Side-chain swaps in a minibinder against a DUF2807 domain-containing protein

The binder covered a surface of neighbouring β-strands and adjoining loops on the DUF2807 domain-containing protein of Apibacter muscae, where hydrophobic side chains lay among threonines, asparagines and positively charged residues. All structures and binding effects described here were computed, and however reasonable they seem, none was measured.

Target sequence: MYKSFLIPIFFIVSYVCLGQTEVVKNVGDFTSLRVFDKIPVILIHSESPRIEIFGNKSEDVQVINKNGELKVRMSTLNLLSGDDTVVKIYYSEINNIETSEGSSVKSEEEIESQTLTLNAKEGAAITLTLNVEQLNIRVNSGGVINASGNTIDQNILITSGGKYLAKNLNSENANINLTAGGNSVIYASKSVIATTRAGGNIDIYGSAEVQQKSILGGTITVH

Starting binder, 65 residues: DDGVEITFTFKSKEEARAFIAALIALTIKVLELGFDGEMPEEEYKRTINLLDRMKDAAQRGLNAL

A model of the two together, with the target as the first chain:
Amino acid sequence: MYKSFLIPIFFIVSYVCLGQTEVVKNVGDFTSLRVFDKIPVILIHSESPRIEIFGNKSEDVQVINKNGELKVRMSTLNLLSGDDTVVKIYYSEINNIETSEGSSVKSEEEIESQTLTLNAKEGAAITLTLNVEQLNIRVNSGGVINASGNTIDQNILITSGGKYLAKNLNSENANINLTAGGNSVIYASKSVIATTRAGGNIDIYGSAEVQQKSILGGTITVH
Amino acid sequence: DDGVEITFTFKSKEEARAFIAALIALTIKVLELGFDGEMPEEEYKRTINLLDRMKDAAQRGLNAL
């Protein structure tokens, strides 16, 4: 009896999506997300983990959950064509987000976690408002991370032209390494250890005590 | 210090730049290993410090050409 009522509900939702193809996938529990192939992702906090996929190529989006790591990519025949889609990912807890190959992740709500790792690479982007205790940031190959909100400690690795834009992220302590070009702006109230290697620019705001080092060039500006 | 000294002579600016580029690539890999927790902390610190000293020395060599 109960199973019959659930089946019609799923069909009704599928038919109500006028104008754009919608695919709904139940994905199981996950705490880690990896996005590829120019796919734009919107994160939504929920106690019921699922994925809703919209757009012309929505049926070509592959979603695999392996050991709590959710991978979202285009099928082999449609690599790097995910920008014709929008993917909504409903998460309960998240501690790792990786974007690559021009993909993007944003959220309409603040993300709360004890530890969060953000990794943007290969022209991809992450834009989030955060309330986390330990933030780990990795940006490379033209990736961009925009972060705002609050953290206590942040550990930042920028390489090969990455950008970490976090002037509106209040932090107490930061360790930032920038190598082979890139740009960052951060705010810290207590301490910063900042290193450039082979170019790049780091702008530091806030009242923190700053220890700085530049090897083979680069600029560190304390405001 | 009673360490071992190794001398390397650059034959051209191009050779010195190639050596520096290789050191930067190695540095990035070591930074990534340290960030990911895939390298023991003391080994990570020693390796980064060594690579930074090598980059400084190589840059002085390039500047002298």
């Amino acid at each position: 009896m109960y199973k019959s009522f659930l089946i019609p509900i799923f069909f009704i939702v599928s038919y109500v999506c006028l104008g754009q193809t919608e695919v709904v996938k139940n994905v199981g529990d996950f705490t880690s997300l990896r996005v590829f192939d120019k796919i734009p992702v919107i994160l939504i906090h929920s106690e019921s983990p699922r994925i809703e996929i919209f757009g012309n190529k929505s049926e070509d989006v592959q979603v695999i959950n392996k050991n709590g790591e959710l991978k979202v990519r285009m099928s082999t025949l449609n690599l790097l064509s995910g920008d014709d889609t929008v993917v909504k990912i409903y998460y309960s807890e998240i501690n790792n987000i990786e974007t690559s190959e021009g993909s993007s992740v944003k959220s309409e709500e603040e993300i709360e976690s004890q530890t969060l790792t953000l990794n943007a690479k290969e022209g991809a982007a992450i834009t989030l408002t955060l309330n986390v205790e330990q933030l780990n940031i990795r940006v490379n190959s033209g990736g961009v991370i925009n972060a705002s909100g609050n953290t206590i400690d942040q550990n930042i690795l920028i390489t090969s032209g990455g950008k970490y834009l976090a002037k509106n992220l209040n932090s107490e302590n930061a360790n930032i390494n920038l190598t082979a070009g890139g740009n960052s702006v951060i705010y810290a109230s207590k301490s910063v250890i900042a290193t450039t290697r082979a170019g790049g620019n780091i702008d530091i705001y806030g009242s923190a005590e700053v220890q700085q080092k530049s090897i083979l060039g680069g600029t560190i500006t304390v405001h | 210090d009673d360490g071992v000294e190794i001398t390397f002579t650059f034959k051209s600016k191009e050779e010195a730049r190639a050596f520096i580029a290789a050191l930067i690539a190695l540095t990035i890999k070591v930074l990534e290993l340290g960030f990911d927790g895939e390298m023991p902390e003391e080994e990570y610190k020693r390796t980064i410090n060594l690579l930074d000293r090598m980059k400084d020395a190589a840059q002085r060599g390039l500047n002298a050409l």

The binder met this surface with two helices. Helix 1 ran from the target's Ala198 and Leu216, past Thr159, Thr179 and Leu157, to Arg138. Helix 2 faced the target's Arg197, Lys213, Ile215 and Leu216. Each round applied swaps to the best design so far and was compared with it. Swapped residues always belong to the binder, and residues numbered above 65 to the target.

Round 1. Ile24Val+Leu31Gln+Glu38Lys. In helix 1, Ile24 had rested against Ala198 and Leu216, and Leu31 against Leu157 and Asn177; Glu38, in a loop, had no lasting target contact. The set was predicted to stabilize the complex and was carried forward. Val24 retained Ala198, Lys38 stayed off the target, and Gln31 kept Leu157 while hydrogen-bonding to Thr179. An amide may suit this partly polar spot, although no swap was tested separately.

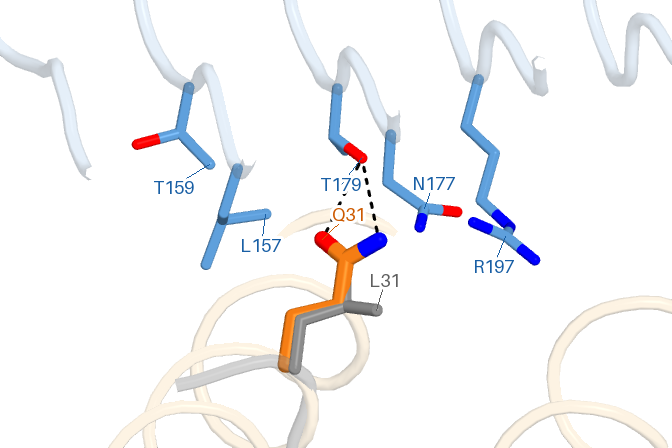
Leu31Gln near Leu157, Asn177 and Thr179, with the old side chain gray, the new one orange and target residues blue. The close-ups each come from a single predicted structure, whose polar contacts are dashed; the text counts only contacts that most of the models share.

Round 2. Val24Ile+Ile28Phe+Phe35Met. Along helix 1, Val24 had touched Ala198, Ile28 had lain on Thr159 and Thr179, and Phe35 had covered Asn136, Ile137, Arg138 and Leu157. Together the swaps were predicted to destabilize the complex severely, leaving no reliable binding arrangement. Isoleucine at 24 had been tolerated in the starting design, so added bulk at 28 or the lost ring at 35 seemed likelier causes.

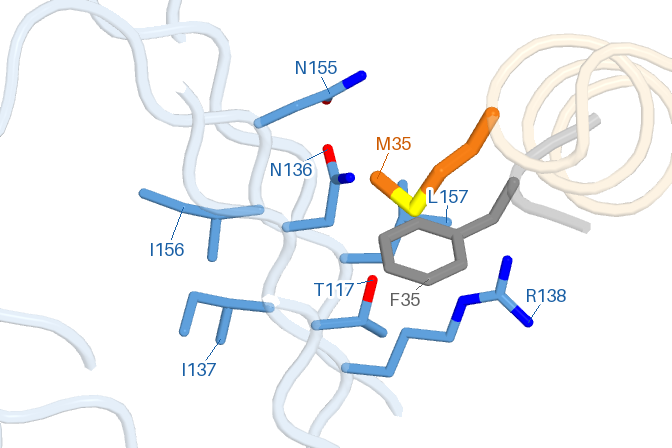
Phe35Met beside Asn136, Ile137, Arg138 and Leu157.

Round 3. Ile20Lys+Ile28Met+Gln31Glu. Ile20, also in helix 1, had grazed Leu216, Ile28 had covered Thr159 and Thr179, and Gln31 had met Leu157 and Thr179. Strong destabilization was predicted, and the binder could not be placed with confidence. New charges beside the target's leucines may have been costly, as may the loss of a branched side chain at 28.

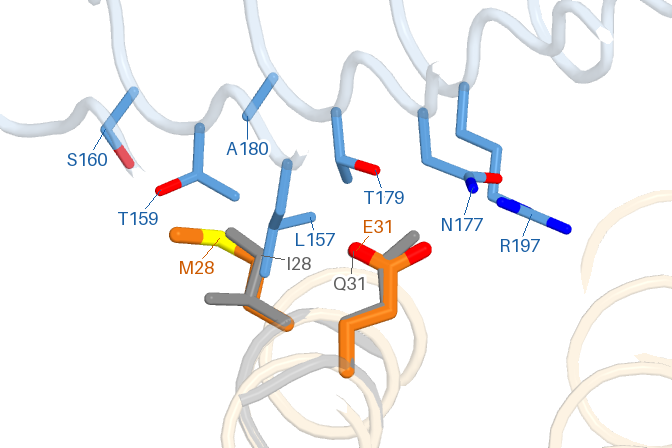
Ile28Met and Gln31Glu overlaid on the earlier pose, near Leu157, Thr159 and Thr179.

Round 4. Ile28His+Asp52Phe. Ile28 had sat on the threonine pair, while Asp52 in helix 2 had formed salt bridges with Arg197 and Lys213 and touched Ile215. This pairing was predicted to destabilize the complex greatly. Its placement was too uncertain to read contacts from, but phenylalanine cannot form salt bridges, and histidine may have fitted poorly against the threonines' methyl groups.

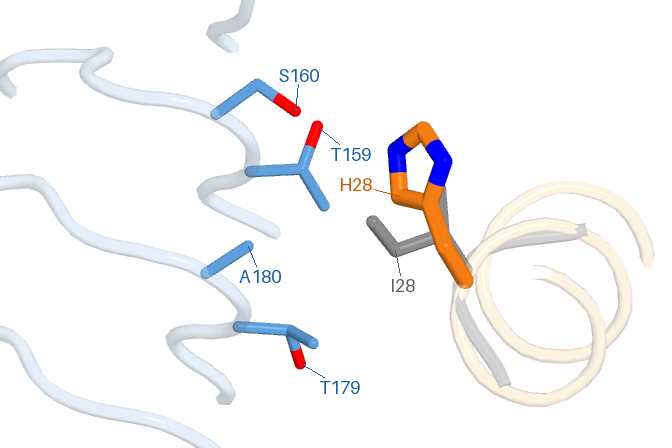
Ile28His overlaid on the earlier pose, near Thr159 and Thr179.

Round 5. Phe35Leu. The ring had spread across Asn136, Ile137, Arg138 and Leu157. This swap alone was predicted to destabilize the complex sharply, with no dependable docking. Hydrophobicity was apparently not enough: a broad, flat ring probably covered the strands in a way that leucine could not.

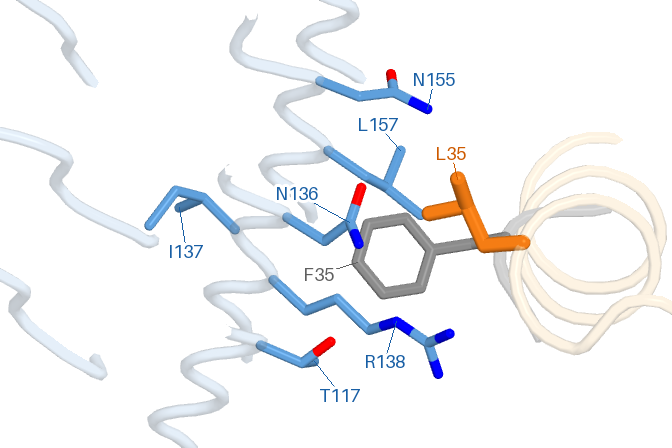
Phe35Leu against Asn136, Ile137, Arg138 and Leu157.

Round 6. Glu32Ala+Asp36Tyr+Asp52Thr. Glu32 and Asp36 in helix 1 had both paired with Arg138, and Asp52 with Arg197 and Lys213. The prediction was a large destabilization, and no convincing complex emerged. Removing the acidic partners of both basic patches at once was a plausible cause, though the share of each swap was unknown.

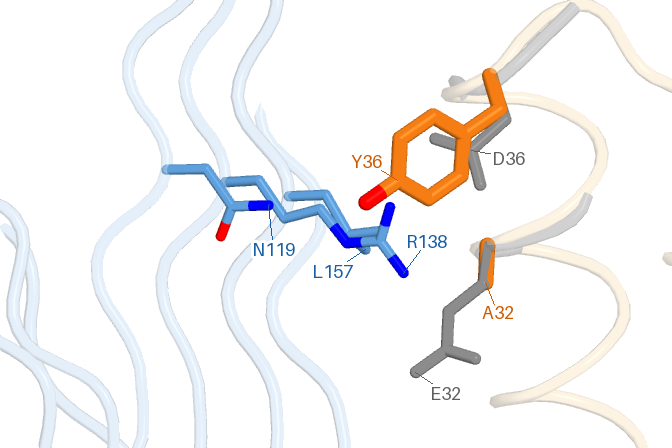
Asp36Tyr and Glu32Ala overlaid on the earlier pose, near Arg138 and Leu157.

Round 7. Asp52Met+Gln59Leu. In helix 2, Asp52 had bridged Arg197 and Lys213, and Gln59 had leaned on Leu216. These swaps were predicted to destabilize the complex heavily, leaving the binder's position unresolved. As in rounds 4 and 6, position 52 had lost its charge, which suggested a role for the acid without isolating it.

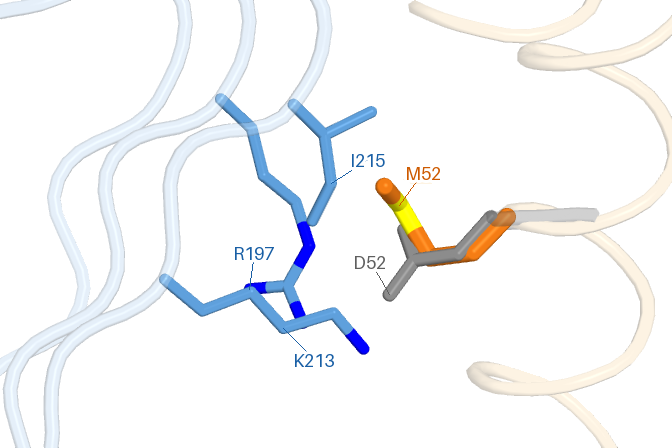
Asp52Met overlaid on the earlier pose, near Arg197, Lys213 and Ile215.

Round 8. Glu32Lys. Glu32 had lain against Arg138 and formed a salt bridge with it. The swap was predicted to destabilize the complex, though less drastically. Lys32 only brushed Arg138 and Leu157, and the salt bridges from Asp36 to Arg138 and from Asp52 to Lys213 disappeared. Repulsion between lysine and arginine probably unsettled the interface.

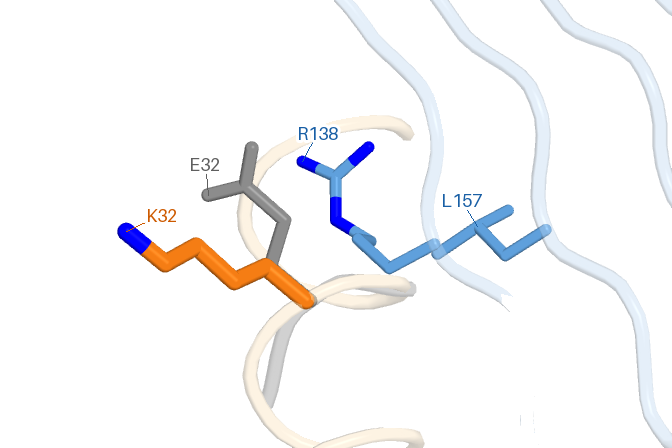
Glu32Lys beside Arg138 and Leu157.

Round 9. Val24Ile+Gln31Asp+Gln59Arg. Val24 had contacted Ala198, Gln31 had met Leu157 and Thr179, and Gln59 had touched Leu216. A major destabilization was predicted, without a trustworthy pose. Aspartate may have been too short to replace Gln31, and Arg59 added positive charge to a helix facing basic residues; either could have contributed.

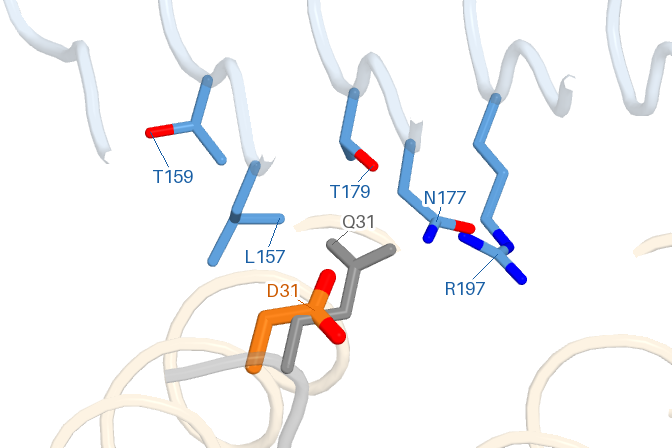
Gln31Asp among Leu157, Asn177, Thr179 and Arg197.

Round 10. Phe35Arg. Phe35 had lain over Asn136, Ile137, Arg138 and Leu157. Arginine was predicted to destabilize the complex profoundly, and the binder found no clear seat. Positive charge next to Arg138 was probably unwelcome, but since leucine had fared similarly, losing the aromatic ring may have been sufficient.

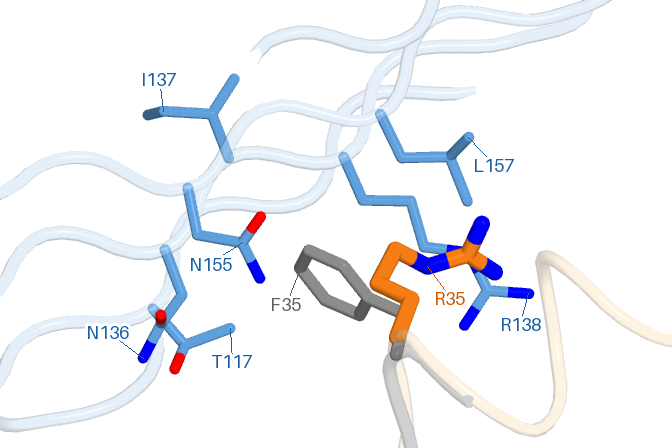
Phe35Arg overlaid on the earlier pose, near Asn136, Ile137, Arg138 and Leu157.

Round 11. Ile28Asn+Gln31His+Phe35Met. These residues had formed a stripe along helix 1, running from Thr159 and Thr179 across Leu157 to Asn136. Changing them together was predicted to destabilize the complex severely, with no well-defined binding mode. Loss of Phe35 could have explained this, so little was learned about Asn28 or His31.

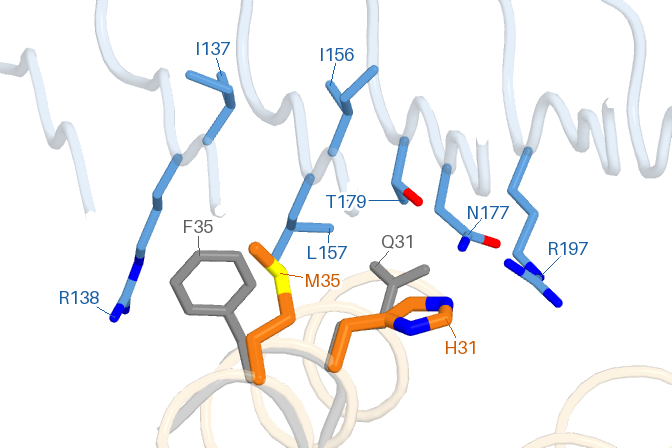
Phe35Met and Gln31His overlaid on the earlier pose, near Arg138, Leu157 and Thr179.

Round 12. Asp36Glu+Gln59Ser. Asp36 had made a salt bridge with Arg138, and Gln59 had rested on Leu216. The pair was predicted to destabilize the complex. Glu36 held no persistent target contact, and Ser59 scarcely reached Leu216. Side-chain length seemed to matter, since the longer acid lost its partner despite an unchanged charge, but the two effects could not be separated.

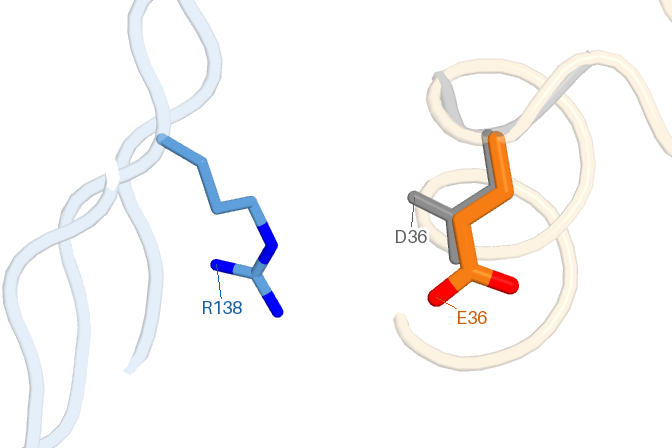
Asp36Glu near Arg138.

Round 13. Glu32Asn. Glu32 had been packed against Arg138 in a salt bridge. Asparagine was predicted to stabilize the complex, and this variant became the best design so far. Asn32 hydrogen-bonded to Arg138, and Asp52 gained packing against Arg197. With Asp36 already supplying a negative charge, a short neutral partner perhaps fitted the arginine better than a second acid.

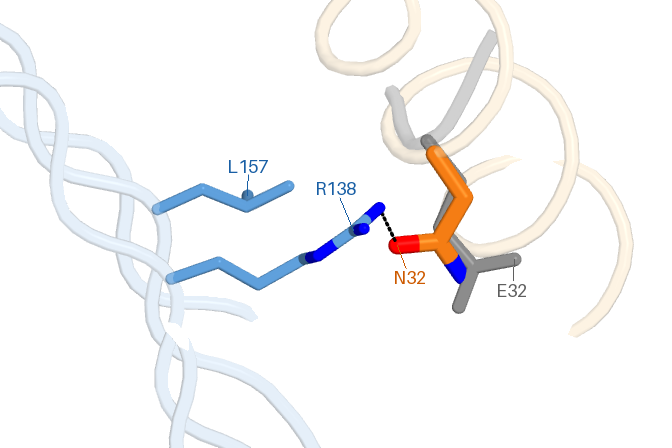
Glu32Asn beside Arg138 and Leu157.

Round 14. Glu41Pro. Glu41, in helix 2, had made no sustained contact with the target. The swap was predicted to leave the stability of the complex essentially unchanged and was not kept. Pro41 also stayed clear of the target, and its location near the start of the helix may explain why proline was tolerated.

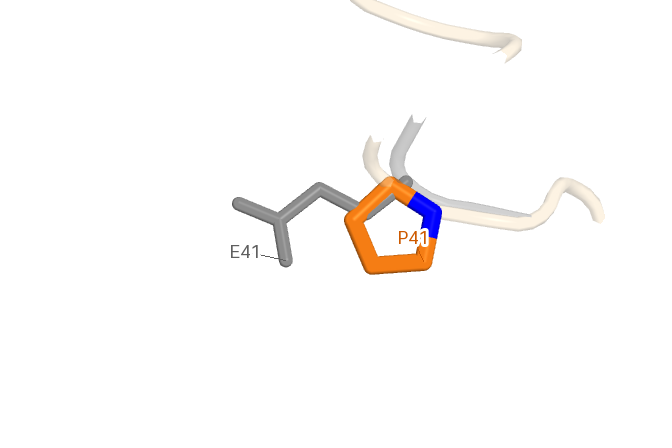
Glu41Pro, with no target residue close enough to be drawn.

Round 15. Lys55Met+Asp56Glu. In helix 2, Lys55 had lain on Ile215 and Leu216 with its charge close to Arg197, and Asp56 had skimmed Ile215. The swaps were predicted to stabilize the complex and were retained. Met55 kept both hydrophobic contacts, and Glu56 lightly touched Lys213 and Ile215. Elsewhere, Ile20 settled onto Leu216, while Asp52 lost its packing against Arg197 but kept that salt bridge. Relief of charge repulsion at 55 was a likely reason, although Glu56 may have helped.

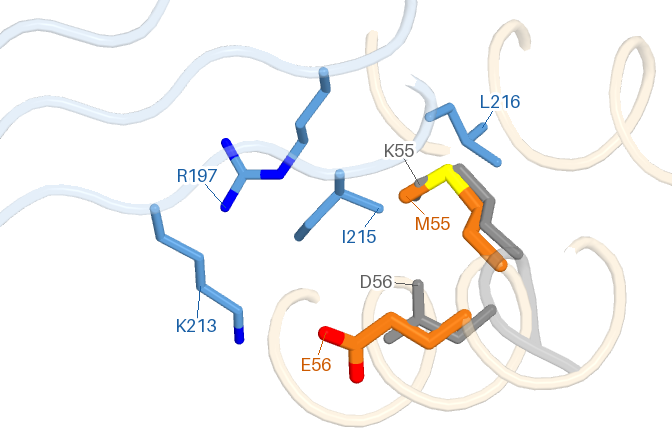
Lys55Met and Asp56Glu near Arg197, Lys213, Ile215 and Leu216.

The best design overall came from round 15 and carried Ile24Val+Leu31Gln+Glu32Asn+Glu38Lys+Lys55Met+Asp56Glu. It was predicted to form a far more stable complex than the starting binder, with a confidently modelled interface.

Final binder: DDGVEITFTFKSKEEARAFIAALVALTIKVQNLGFDGKMPEEEYKRTINLLDRMMEAAQRGLNAL

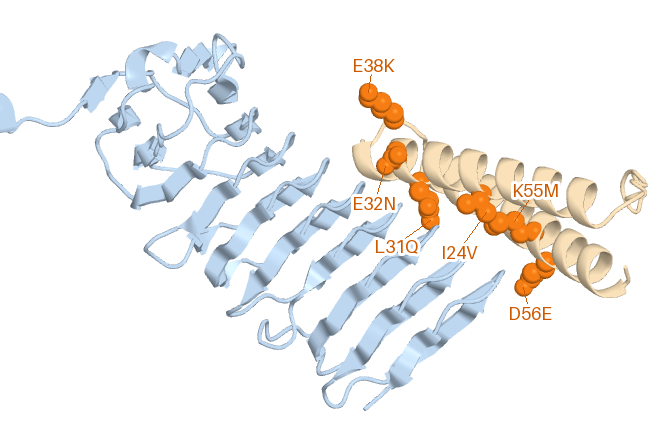
The whole final complex, with the target pale blue, the binder pale orange and side chains that differ from the start as orange spheres.

On helix 1, the predictions most clearly favored phenylalanine at 35, covering the target's Thr117, Asn136, Ile137, Arg138 and Leu157. Arg138 was best served by a short neutral amide at 32 together with aspartate at 36. The favored design also placed Gln31 on Leu157 and Thr179, with branched hydrophobic residues nearby: Ile28 on Thr159 and Thr179, Val24 on Ala198 and Ile20 on Leu216. On helix 2, the predictions favored an acid at 52 for Arg197, an uncharged hydrophobic chain at 55 over Ile215 and Leu216, and Gln59 against Leu216. Only positions 32 and 35 among these were changed alone, so the other preferences were less certain. The predictions argued against losing the ring at 35, placing positive charge near Arg138 or Arg197, and stripping those arginines of their acidic partners.